Client: Which surface of the target does the binder cover?

Consultant: The target is a phosphatidic acid phosphatase type 2/haloperoxidase domain-containing protein from an unclassified Limnohabitans. The 64-residue minibinder lays its first helix across a largely hydrophobic helical face and pairs its first strand with the target's C-terminal strand. Every structure and outcome here is computed, with nothing measured.

Client: Here is the target: MQQLLSKLILLGSMAVLSLQAHALDSTTRNANLVTIGLPAFAAGMSFLNDDTAGVVQLVKSEVVTLGIVEVLKSTTHEMRPNGKDDKSFPSGHAAVAFSAAQYMQMKGGWEYGVPAYLAASYVAWARVDAREHHWRDVAAGAATGMLTTYYFTDANTGRRLGMSWTGRSASLQFQQPLN

And the starting binder, our first baseline: DMLHMLLIMKAMMKFEEAKKDPNATLLTLFINFDGDDITADLEVNDEPAYHWYIDGDKIIEEEQ

The first mutant is D1N. The binder's D1, just ahead of the helix, only grazes target W135.

Consultant: Predicted binding is weaker, so the baseline stays. No reliable pose emerges, and such a faint contact does not explain the loss.

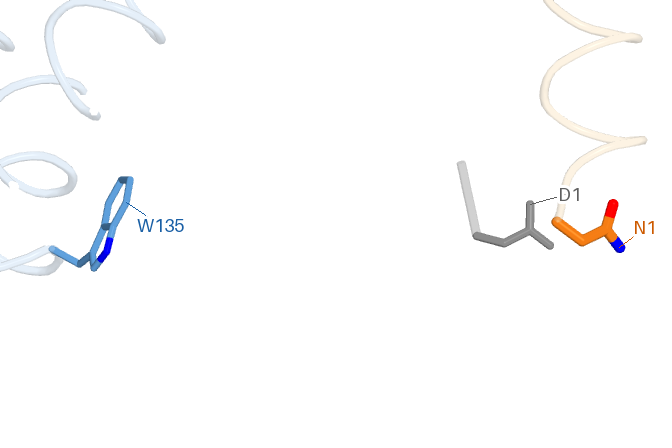
The D1N swap beside target W135, with the old side chain gray, the new one orange and target residues blue. Throughout, dashed lines are the polar contacts of just the one model drawn; the text goes by what most predictions agree on, which may be fewer bonds.

Client: What about I8V+F33M? Helix residue I8 rests on target A139 and A143. Strand residue F33 contacts target F89, A140, A170 and L172, and pairs its backbone with A170.

Consultant: The calculation favors this mutant, which becomes the baseline. V8 keeps A143, M33 keeps the phenylalanine's partners, and binder H4 now meets target R136. A smaller residue at 8 may let the helix settle differently, but neither swap can take the credit alone.

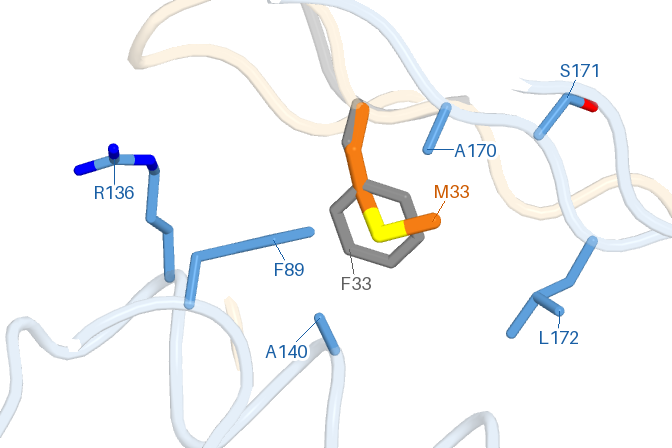
The F33M swap among target F89, R136, A140, A170 and L172.

Client: And M5F? In the helix, M5 lies against target F98, W135, V138, A139 and A142.

Consultant: Predicted binding is stronger, and F5 is carried forward. It holds the same patch except for A142. A rigid ring probably suits the aromatic F98 and W135 better than a flexible methionine does.

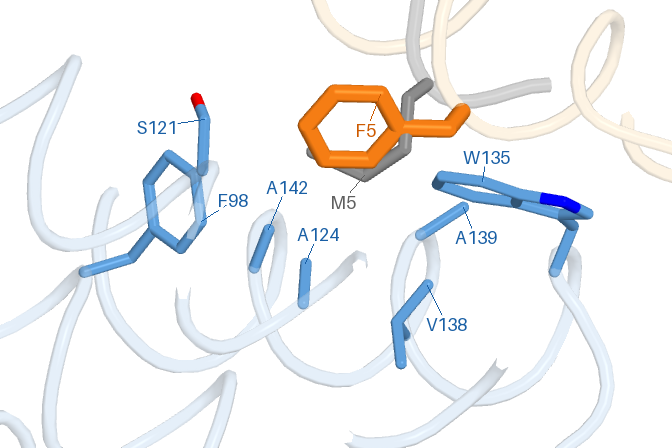
The M5F swap near target F98, W135, V138, A139 and A142.

Client: Next is K19A+D46T. Helix residue K19 hydrogen-bonds to target Y150, while loop residue D46 has no lasting target contact.

Consultant: This pair is heavily disfavored by the calculation and is dropped. There is no trustworthy pose to inspect. Alanine cannot make the bond to Y150, which is a plausible cause, though D46T could also disturb the binder's fold.

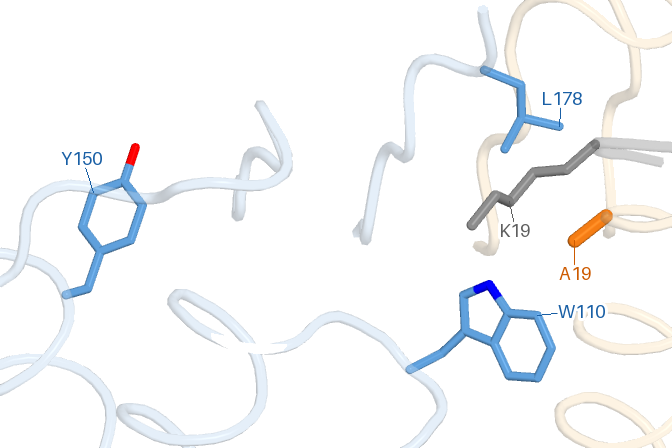
The K19A swap with target W110, Y150 and L178.

Client: How does H4P fare? H4 sits early in the helix, against target R136.

Consultant: It gives stronger predicted binding and joins the baseline. P4 still touches R136, binder F5 reaches target S121, and binder M33 trades target A170 packing for R136 and A139. Binder D36 also no longer sits near the like-charged target E78. Proline is often comfortable in a helix's first turn and may steady it here.

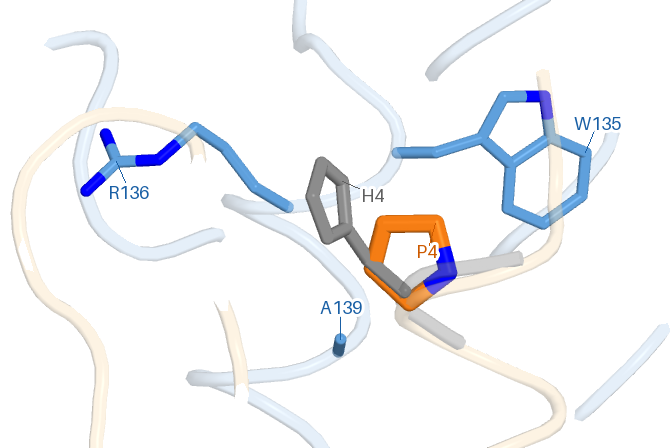
The H4P swap beside target W135, R136 and A139.

Client: M33F restores the original residue. M33 currently touches target F89, R136, A139 and A140, with a backbone bond to A170.

Consultant: The calculation favors the return, so the baseline now has F33. It keeps those contacts apart from R136, and binder P4 picks up target W135. The ring may fit better beside F89. This also hints that I8V drove the earlier joint gain, although the surrounding residues have since changed.

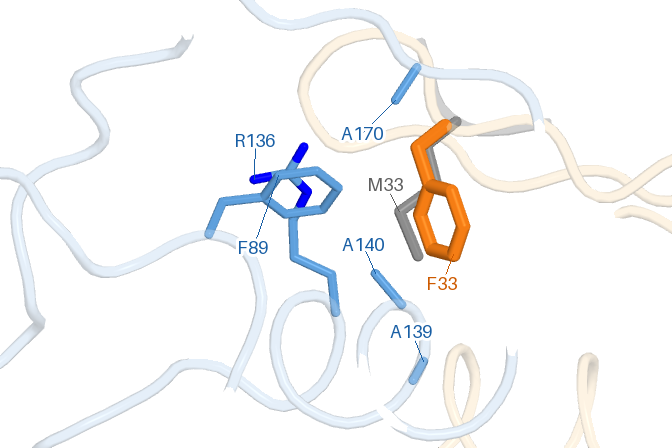
The M33F swap among target F89, R136, A139, A140 and A170.

Client: What of F30I+I31L in the strand? F30 leans on target Q173, and I31 pairs its backbone with target L172.

Consultant: Predicted binding is about the same, and the baseline stands. Both contacts survive, and L31 adds a backbone hydrogen bond to target S171. Strand pairing uses main-chain atoms, which probably explains the tolerance.

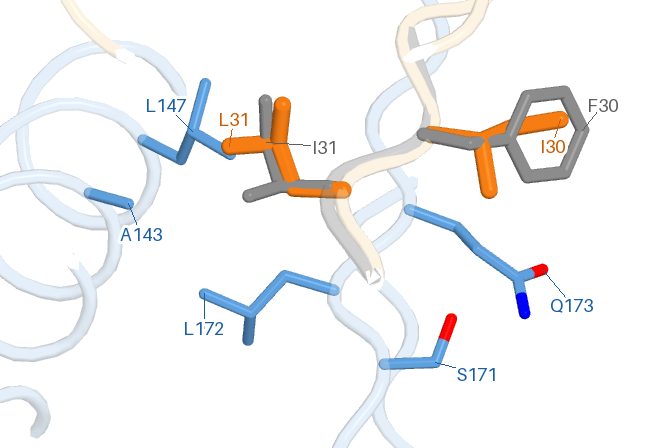
The F30I+I31L swaps near target A143, L147, S171, L172 and Q173.

Client: Now P4K+E16L, both in the helix. P4 touches target W135 and R136, and E16 both hydrogen-bonds to and rests against target Y150.

Consultant: Much weaker binding is predicted, so neither swap is kept. The pose is too uncertain to read. Lysine would put a positive charge near R136, and leucine cannot hydrogen-bond through its side chain. Either or both could be responsible.

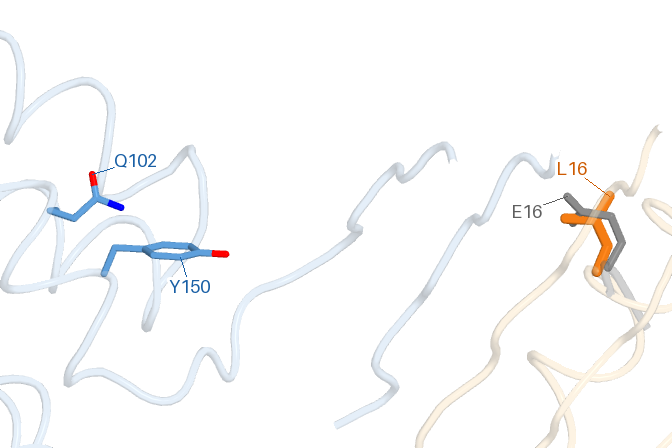
The E16L swap with target Q102 and Y150.

Client: And L29Y? Strand residue L29 pairs with target F174 through the backbone.

Consultant: The calculation disfavors it, and leucine stays. Y29 retains the pairing and adds contact with target L147, so the contacts do not explain the decline. A large ring with a hydroxyl may simply fit this spot poorly.

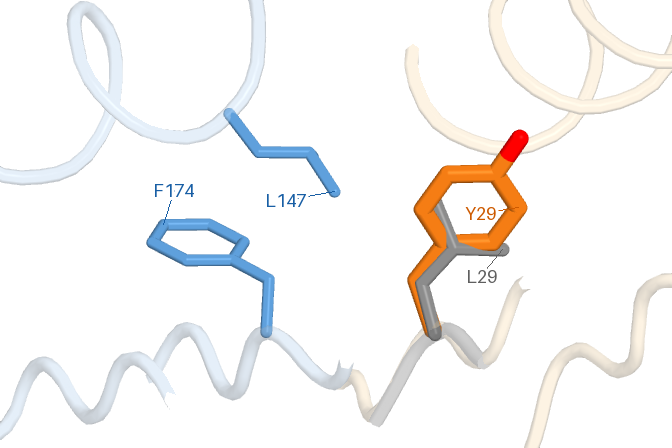
The L29Y swap beside target L147 and F174.

Client: Consider M2P+N32Y. M2, at the start of the helix, touches target W135, and strand residue N32 hydrogen-bonds to target S171.

Consultant: The prediction is essentially unchanged, as is the baseline. P2 still meets W135, while Y32 lies against S171 without the hydrogen bond. Binder F5 gains target A124 and A142, and binder P4 loses W135. These sites seem permissive, unless the effects cancel.

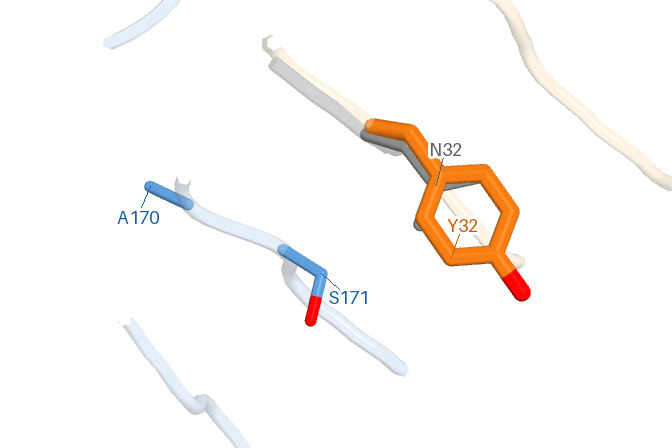
The N32Y swap beside target A170 and S171.

Client: What does K19L do alone? In the baseline, K19 lies along target Y150 as well as hydrogen-bonding to it.

Consultant: Predicted binding is weaker, so K19 remains. L19 touches target Y150 and Q176 but has no hydrogen bond, and a new bond from binder E16 to target Q102 does not rescue the mutant. Together with the alanine mutant, this suggests that lysine's polar tip matters.

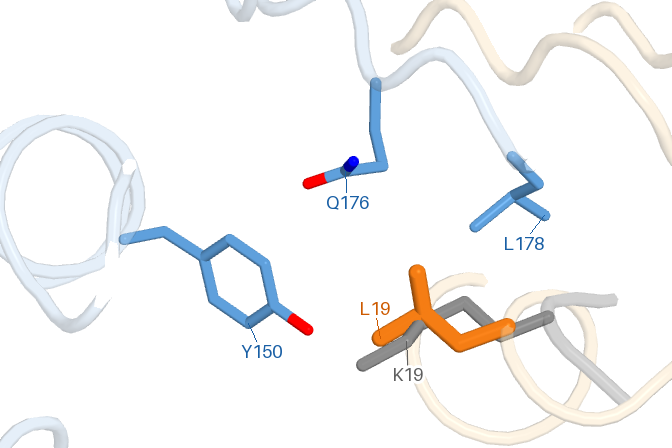
The K19L swap with target Y150, Q176 and L178.

Client: Then F5N+F33L. F5 covers target F98, S121, W135, V138 and A139. F33 contacts target F89, A139 and A140, with its backbone bond to A170.

Consultant: The calculation strongly disfavors this mutant, and it is set aside. No dependable pose results. Removing both rings probably leaves the hydrophobic face poorly covered, and asparagine is polar besides, but the blame cannot be divided.

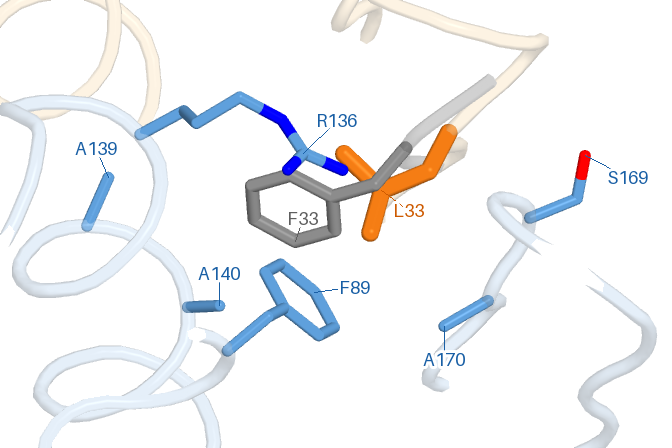
The F33L swap, laid onto the baseline's pose, near target F89, R136, A139, A140 and A170.

Client: How about L29G? Again, L29's contact is the backbone pairing with target F174.

Consultant: Binding is predicted to be weaker, and the baseline holds. G29 still pairs, but binder E16 loses its hydrogen bond to target Y150. Glycine is a poor strand former and may leave a gap. Since tyrosine also loses, a medium-sized hydrophobic residue seems to fit best.

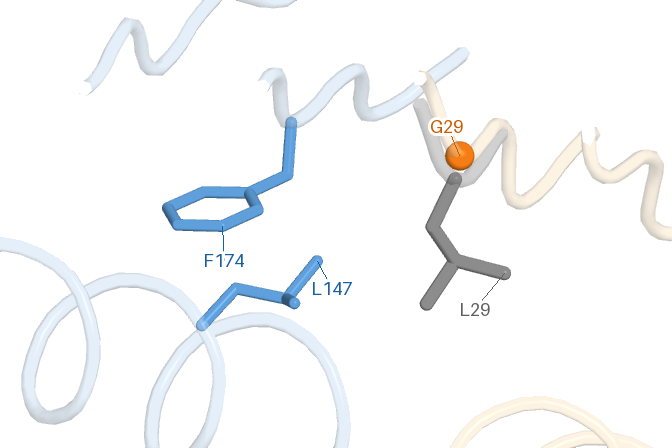
The L29G swap beside target L147 and F174.

Client: What happens with F5Y+E16M? F5 sits on the patch around target F98 and W135, and E16 has its bond and packing with target Y150.

Consultant: This combination is disfavored by the calculation and is not adopted. Y5 hydrogen-bonds to target S121 but loses V138. M16 leaves Y150 for target W110, which binder M13 also touches. Losing the Y150 bond or burying a hydroxyl could each be costly, and this mutant does not separate them.

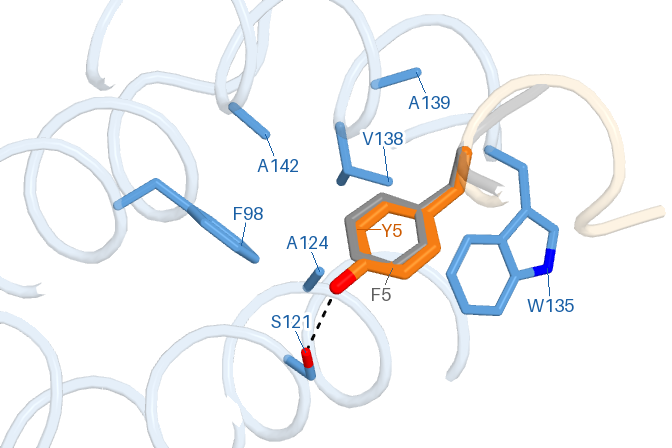
The F5Y swap among target F98, S121, W135, V138 and A139.

Client: And I31M? I31 pairs its backbone with target L172.

Consultant: Predicted binding hardly moves, so I31 stays. M31 preserves the pairing, while binder F5 gains target A124 and binder F33 gains target A143. As with leucine here, another hydrophobic side chain seems to serve equally well.

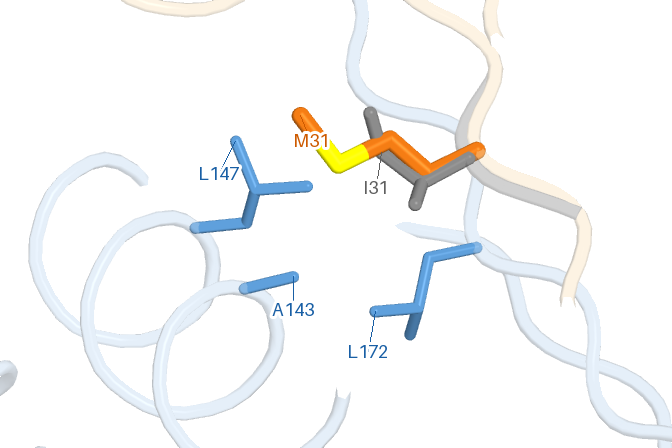
The I31M swap near target A143, L147 and L172.

Client: Which design comes out best overall?

Consultant: It carries H4P+M5F+I8V, with F33 restored. Its predicted binding is far stronger than the starting binder's, and its interface is modelled with confidence.

Its sequence is: DMLPFLLVMKAMMKFEEAKKDPNATLLTLFINFDGDDITADLEVNDEPAYHWYIDGDKIIEEEQ

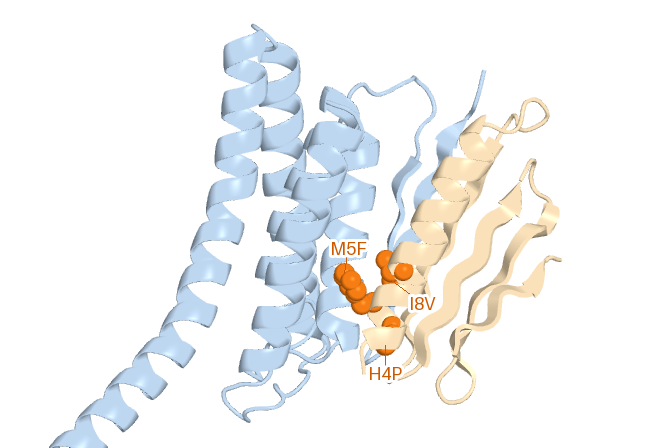
The final complex, with the target pale blue, the binder pale orange and side chains that differ from the start as orange spheres.

Client: So what does this target want from a binder?

Consultant: The predictions favor hydrophobic cover on the helical face, with phenylalanine at binder position 5 against target F98 and W135, and at 33 against target F89, A139 and A140. They favor proline at 4 and, less certainly, valine at 8 over the target's alanines. At target Y150 they favor hydrogen-bonding side chains: lysine at 19 and probably glutamate at 16, which is only ever changed alongside another swap.

Along the strand, the favored design pairs the backbones of binder residues 27, 29, 31 and 33 with target Q176, F174, L172 and A170. Leucine is preferred at 29, whereas 2, 30, 31 and 32 accept the replacements tried. The predictions argue against replacing D1 with asparagine, putting glycine or tyrosine at 29, removing the rings at 5 and 33 together, or giving up the hydrogen bonds to Y150 for nonpolar side chains.